Q: A lysine on a loop, ringed by acidic binder side chains, marks this site on a CBS domain-containing protein from Chloroflexota.

The target is: MDKERRVRDIYHKGVIFCKPDTPLQEVVRVMADTEIHAIMVAEREGEPPVGVVSHTDAIAHYGEDLTAIQAREVMTPDVISISEDATVEEAASKLLESHIHRLLVVGETGKPLGILSTTDIIREMRGTRWVWYLD

The starting minibinder, 87 residues long, is: RIDRFEREFESEGFKVILRMGPNPNDPEGDTLVLTLIQRKFRDGDPDDYRETEFRVVFLKEDADEFLERFVRFRNRYVRDELEAERQ

The predicted pose of the binder on its target:
């Protein structure tokens, strides 16, 4: 594996945000309809997120009245980020040390660029795909 | 390259506004924001509604890739915008 590969080479582009008072019903709708697995929670436009809602956070409330529960009540309040210029090895270490599956990818000004997951790192480790393409 | 659009659609009891444009919180101007606003009406009253808002931030250079990857959020107007830009 090339240790010189950078987070910017493999992360999923784009970051989705909601406000802390967003009903969990709407968070789940967006997750299901977009297949996005993590939604950042931010108080105001342009501010750093205060938490993240994952699938695990959401499904813990199966069977409850999701219109009565807010994103801030179910979110994980610690958002861990990584620079797009970090190496993939640094990202893997950070995921493992923090016992999490996703990092917020940020640029040099701290602006959100995307999400890096353990699945993205697995794809990088895989190298060549099994599927052959014939001309 | 698509870097701005706005679309609305309505169904009984709700309106969705889908808007994309430059990120006002990015002084370097390298990012776009796609905003989804859902307006849910109470008892059919156009003046009594609740809104929820989701914002997606991504690089301008990633717009085509991101919008195509956002397939489940695909609706007629997003696809039409992509096709118009290709012409």
């Amino acid at each position: 594996m090339d240790k010189e590969r950078r987070v910017r080479d493999i992360y999923h582009k784009g970051v989705i945000f909601c406000k802390p008072d967003t009903p969990l019903q709407e968070v789940v709708r967006v997750m299901a309809d977009t297949e996005i697995h993590a939604i950042m929670v931010a108080e105001r436009e342009g501010e750093p997120p205060v938490g993240v809602v994952s699938h695990t956070d959401a499904i813990a409330h199966y069977g409850e009245d999701l219109t009565a529960i807010q994103a801030r009540e179910v979110m994980t309040p610690d958002v861990i980020s990584i620079s797009e210029d970090a190496t993939v090895e640094e990202a893997a270490s950070k995921l493992l040390e923090s016992h999490i599956h996703r990092l917020l990818v940020v640029g040099e000004t701290g602006k959100p660029l995307g999400i890096l997951s353990t699945t993205d790192i697995i794809r990088e480790m895989r190298g060549t795909r099994w599927v052959w393409y014939l001309d | 390259r698509i870097d701005r659009f706005e679309r609305e659609f309505e169904s009984e009891g709700f309106k969705v506004i889908l808007r994309m444009g430059p990120n006002p919180n990015d002084p370097e101007g390298d990012t776009l924001v796609l905003t989804l606003i859902q307006r849910k009406f109470r008892d059919g009253d156009p003046d009594d509604y609740r809104e929820t808002e989701f914002r997606v931030v991504f690089l301008k250079e990633d717009a085509d890739e991101f919008l195509e990857r956002f397939v489940r959020f695909r609706n007629r107007y997003v696809r039409d915008e992509l096709e118009a830009e290709r012409q």

How do they meet?

A: That lysine is target Lys111. The binder's fourth strand pairs with the backbone of target Val15 and Phe17, and its helix lies against target Asp33 and Thr34. Every structure and binding verdict here is computed, not measured.

Q: Round one makes Arg55Tyr and Val56Ile in that binder strand. Arg55 touches target Glu45 and pairs with target Phe17, while Val56 meets target Ile16. How does binding change?

A: Predicted binding improves, so both substitutions enter the working design. Tyr55 keeps the old contacts and also leans on target Phe17, Ile56 stays on target Ile16, and binder Lys40 gains a salt bridge to target Glu26. Extra nonpolar contact may help, though neither substitution is tested alone.

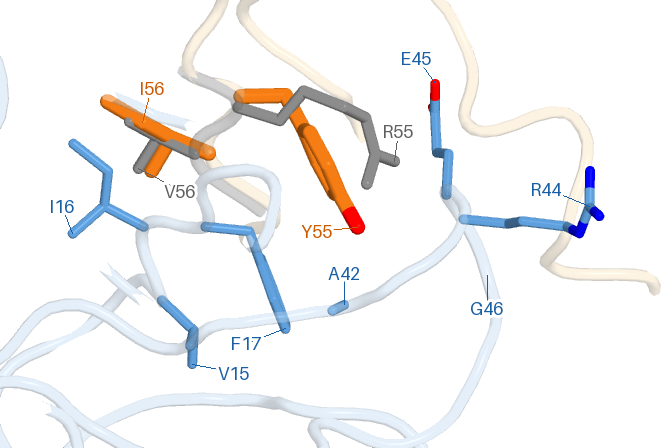
Arg55Tyr and Val56Ile, old side chains gray and new ones orange, with target Ile16, Phe17 and Glu45 in blue. These views use one predicted model apiece and draw its polar contacts as dashes; the text counts only contacts that most of the models share.

Q: Loop residue Asp26 forms a salt bridge with target Lys111, and strand residue Phe54 nestles among target Ile16, Cys18, Val27 and Val30. Do Asp26Pro and Phe54Tyr do anything to binding?

A: Yes, they greatly weaken it in the prediction and are dropped. No reliable pose emerges, but proline removes a charge, and tyrosine may bury a hydroxyl in a greasy pocket.

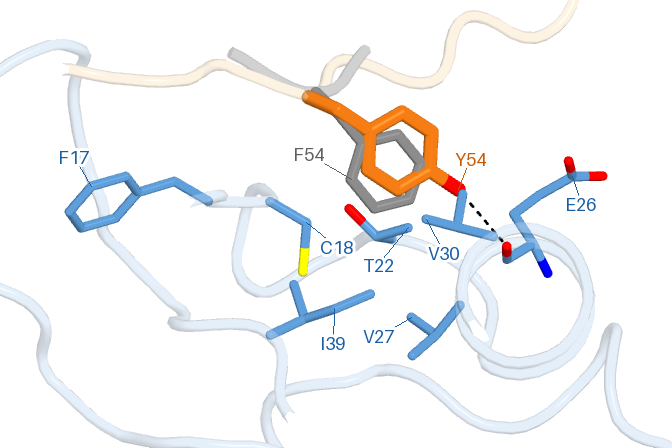
Phe54Tyr with target Cys18, Val27 and Val30.

Q: Strand residue Phe58 grazes target Gly14. On the helix, Glu65 pairs with target Lys13, and Phe70 touches target Thr34 and Ile36. Could Phe58Asp, Glu65Asp and Phe70Leu tighten the hold?

A: No, the predicted hold is far looser, so they are set aside. The placement is uncertain; shorter side chains may fail to reach their partners.

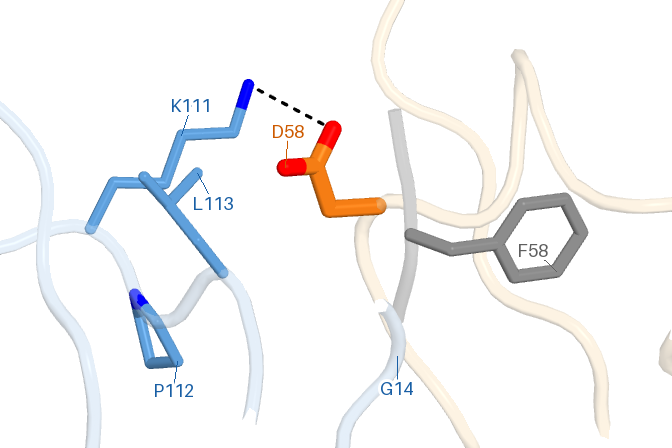
Phe58Asp with target Gly14 and Leu113.

Q: Strand residue Leu59 touches target Leu113. On the helix, Arg69 reaches target His12 and the Lys13 backbone, while Glu85 has no steady partner. Are Leu59Phe, Arg69Lys and Glu85Ala deleterious?

A: No, they are predicted to be highly advantageous, and all are kept. Phe59 stays on target Leu113, and Lys69 hydrogen-bonds to the backbone of target Thr34. Other contacts shift too, with binder Gln38 gaining a hydrogen bond to target Glu26. The broader ring or the new bonds may contribute.

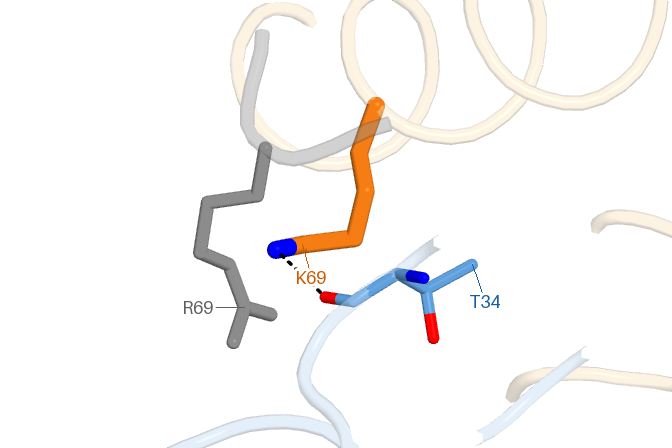
Arg69Lys with target Thr34, the old binder laid onto the new pose.

Q: Loop residue Asn25 rests on target Gly46, and strand residue Arg50 brushes target Pro23 and Thr67. What do Asn25Phe and Arg50Glu do?

A: They sharply erode predicted binding and are discarded. Without a dependable pose, both the added bulk and the charge reversal are suspects.

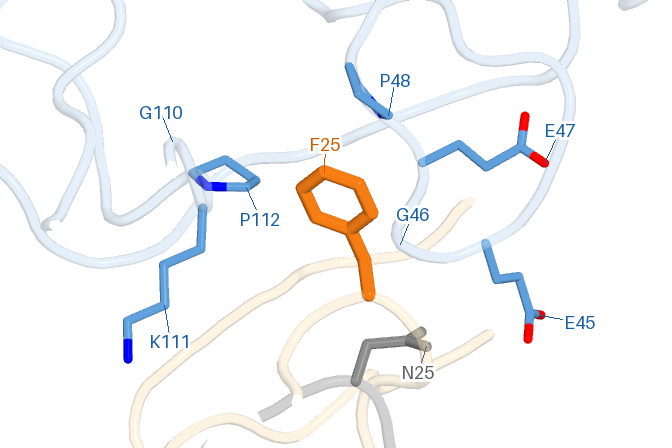
Asn25Phe with target Glu45, Gly46 and Lys111.

Q: Does Asn25Phe, beside target Gly46, do anything when paired with Glu65Ala, at a position now lacking steady target contact?

A: Yes, predicted binding is much weaker, so neither stays. The pose is again unresolved, and suspicion shifts toward the shared phenylalanine.

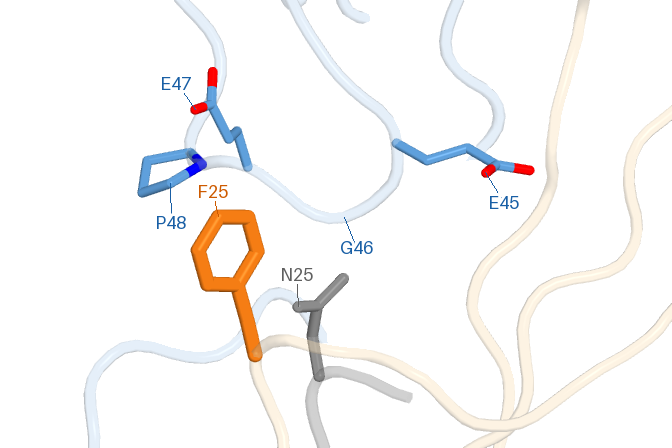
Asn25Phe with target Gly46, Glu47 and Pro48.

Q: Binder Arg1 has no steady target partner. Could Arg1Gly with Asn25Phe give a tighter hold?

A: No, a far looser one is expected, with no trustworthy pose, and the working design stands. Asn25Phe is never tested alone, but these rounds suggest a bulky ring suits this loop poorly.

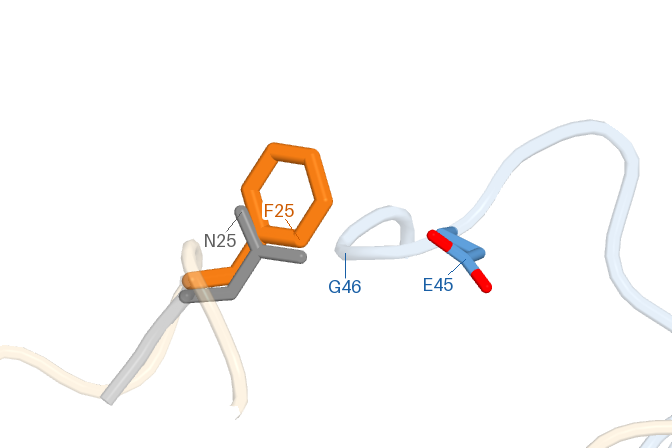
Asn25Phe with target Glu45 and Gly46.

Q: Phe9, in the first strand, makes no lasting target contact, while Phe70 now touches target Ile16, Thr34 and Ile36. Are Phe9Val and Phe70Trp deleterious?

A: No, they are advantageous in the prediction and carry forward. Trp70 keeps those contacts and adds target Val30. Its larger ring plausibly covers this mostly nonpolar patch better, though Val9 could act indirectly.

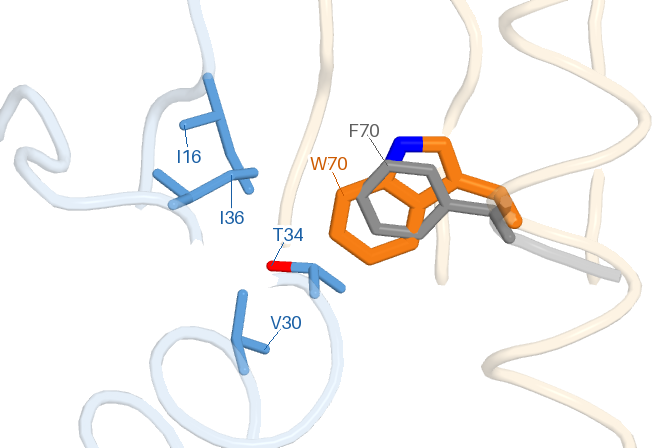
Phe70Trp with target Ile16, Val30, Thr34 and Ile36.

Q: Loop residue Asp30 pairs with target Lys111, and Phe54 occupies the pocket by target Val27. How do Asp30Glu and Phe54Arg change binding?

A: They erode computed binding severely and are dropped. The geometry is uncertain, but burying arginine's charge among nonpolar side chains is probably costly.

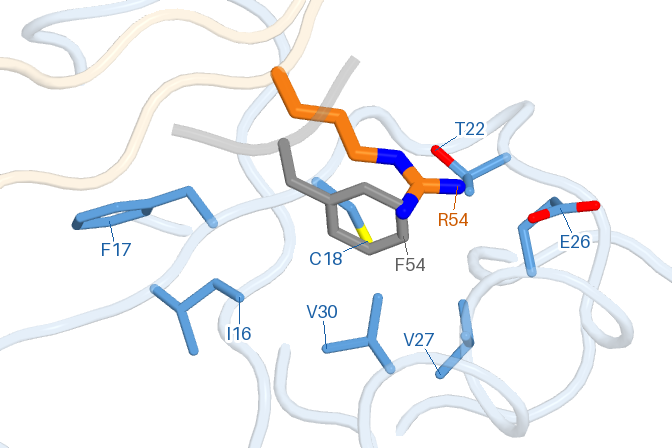
Phe54Arg with target Ile16, Val27 and Val30, the variant laid onto the earlier pose.

Q: Strand residue Thr52 touches target Pro23, and helix residue Glu81 pairs with target Arg29. Do Thr52Ile and Glu81Leu, with Asp30Asn beside target Lys111, affect binding?

A: Yes, modelled binding is far weaker, and none is kept. Ile52 adds contact with target Glu26, but binder Gln38 loses its hydrogen bond there. Asn30 only hydrogen-bonds to target Lys111, and Leu81 has no steady partner. The lost salt bridges may outweigh the added packing.

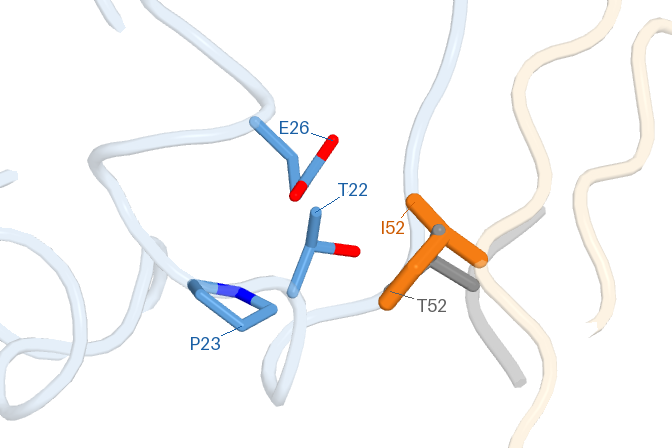
Thr52Ile with target Thr22, Pro23 and Glu26.

Q: Tyr55 and Val57 pair with the backbone of target Phe17 and Val15, while Phe58 skims target Gly14. Could Tyr55Arg, Val57Ile and Phe58Val tighten the hold?

A: No, the predicted hold is much looser, so the working design stays. Arg55 and Ile57 keep the same partners, and Val58 loses only a marginal touch. The contacts do not explain so large a drop.

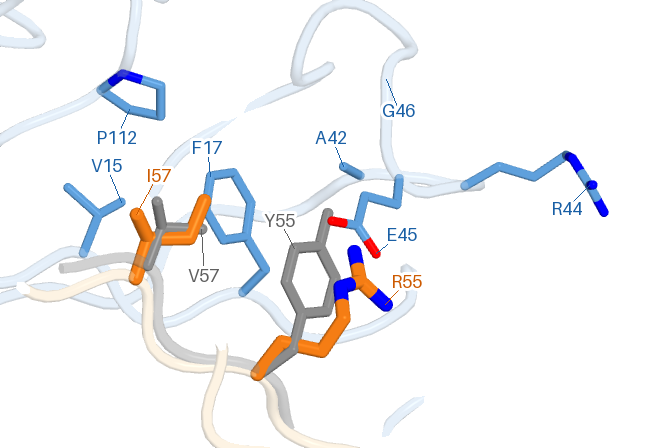
Tyr55Arg and Val57Ile with target Val15, Phe17 and Glu45.

Q: In the binder's loops, Pro24 grazes target Glu45, and Asp62 forms a salt bridge with target Lys13. Are Pro24Thr and Asp62Thr deleterious?

A: Yes, strongly so in the prediction, and both are discarded. Thr24 has no steady contact, and Thr62 scarcely reaches target Lys13. Losing the charge pair or proline's stiffness could be responsible.

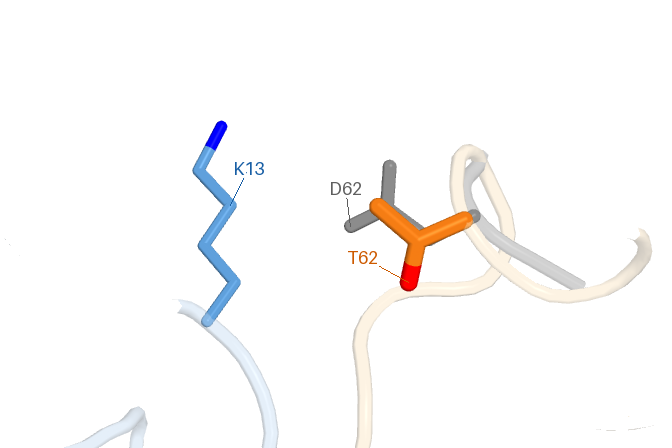
Asp62Thr with target Lys13.

Q: On the helix, Trp70 covers the patch around target Ile36, and Arg76 pairs with target Asp33. What do Trp70Tyr and Arg76Lys do?

A: They erode predicted binding heavily and are left out. No convincing pose appears; a smaller, more polar ring and a shorter positive side chain may both fit less well.

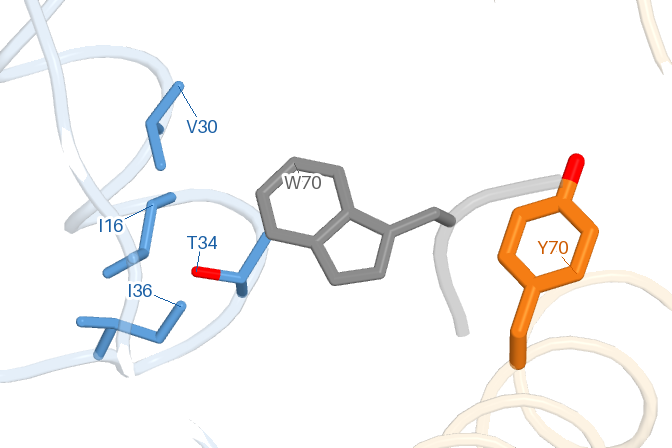
Trp70Tyr with target Ile16, Val30, Thr34 and Ile36, the variant laid onto the earlier pose.

Q: Gln38, in the third strand, hydrogen-bonds to target Glu26. Does Gln38Arg, with Arg76Tyr opposite target Asp33, do anything?

A: Yes, computed binding weakens greatly, so neither is adopted. The pose is unreliable, but tyrosine cannot supply arginine's salt bridge. Since the Lys76 variant also fares poorly, charge alone may not suffice.

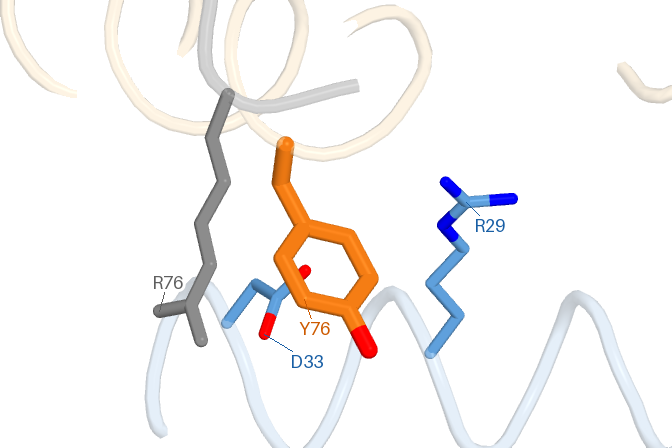
Arg76Tyr with target Arg29 and Asp33, the variant laid onto the earlier pose.

Q: Ile56 touches target Ile16, and helix residue Phe73 lies on target Val30, Asp33 and Thr34. Could Ile56Trp and Phe73Trp tighten the hold?

A: No, the modelled hold is far looser, and both are dropped. The tryptophans keep those partners, and Trp73 adds target Arg29. Crowding is possible, but the contacts leave the loss unexplained.

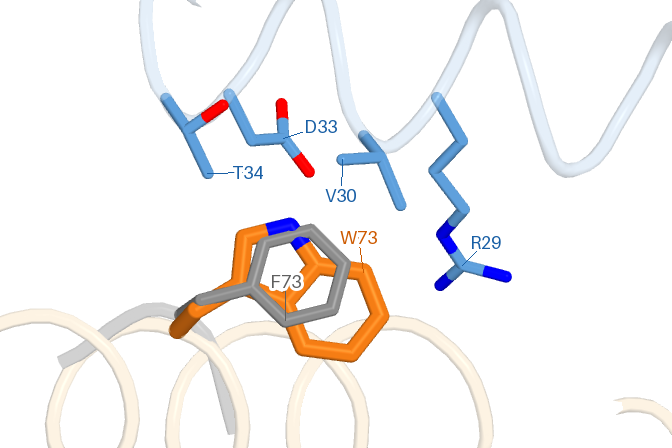
Phe73Trp with target Arg29, Val30, Asp33 and Thr34.

Q: Phe54 fills its pocket, and Phe59 rests on target Leu113. Are Phe54Ile and Phe59Asp deleterious?

A: Yes, the predicted harm is large, so neither stays. Ile54 retains target Glu26 and Val30 but loses target Ile16, Cys18 and Val27, while Asp59 leaves target Leu113. Reduced nonpolar packing is the likely cause.

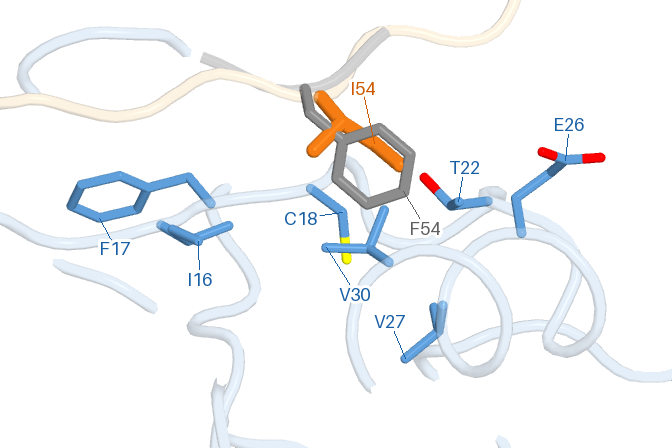
Phe54Ile with target Ile16, Cys18, Glu26, Val27 and Val30.

Q: Asp26 and Asp62 pair with target Lys111 and Lys13, and helix residue Tyr77 touches target Arg29. How do Asp26Pro, Asp62Asn and Tyr77Phe change binding?

A: They erode predicted binding steeply and are set aside. Phe77 keeps its contact, but both salt bridges vanish, as do those from binder Glu28 and Asp30 to target Lys111. Proline may reshape the whole acidic loop.

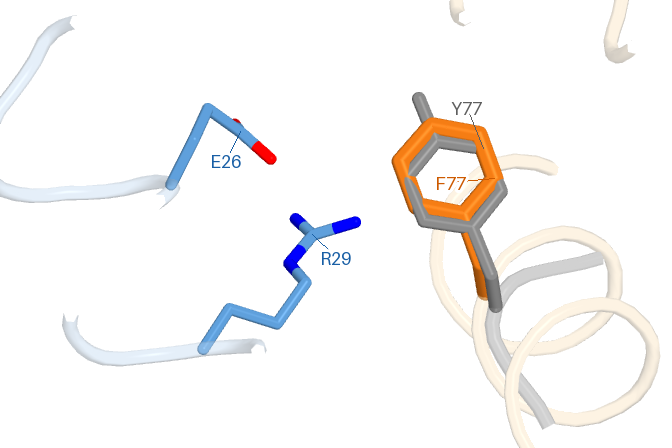
Tyr77Phe with target Glu26 and Arg29.

Q: Which design comes out best overall?

A: The working design from round eight, predicted to bind far better than the start. It carries Phe9Val, Arg55Tyr, Val56Ile, Leu59Phe, Arg69Lys, Phe70Trp and Glu85Ala.

Its sequence is: RIDRFEREVESEGFKVILRMGPNPNDPEGDTLVLTLIQRKFRDGDPDDYRETEFYIVFFKEDADEFLEKWVRFRNRYVRDELEAARQ

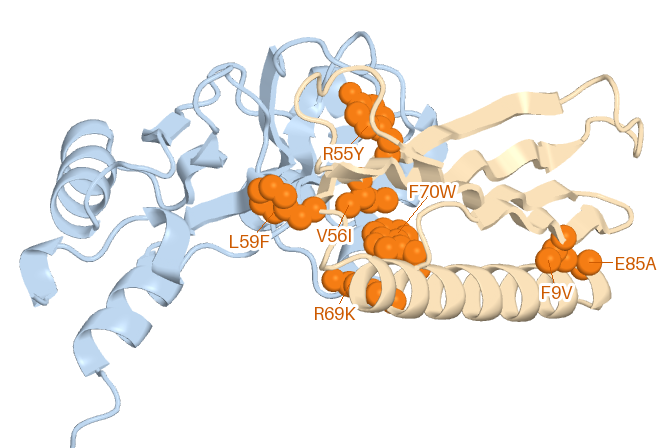
The final complex, target pale blue and binder pale orange, with side chains that differ from the start as orange spheres.

Q: What does this target want from a binder?

A: The predictions favor a strand paired with target Val15 and Phe17, carrying Phe54 in the nonpolar pocket, Ile56 on target Ile16, and aromatic rings at 55 and 59. On the helix, they favor Trp70 and Phe73 over target Val30, with Lys69 by target Thr34. Around that core they favor complementary charges: binder Asp26, Glu28 and Asp30 for target Lys111, Asp62 for target Lys13, Arg76 for target Asp33, and Glu81 for target Arg29.

Because the substitutions come in groups, individual blame is an inference. Still, the predictions disfavor phenylalanine at binder position 25, proline at 26, smaller or more polar replacements at 54 and 70, tryptophans at 56 and 73 together, and removal of those salt bridges.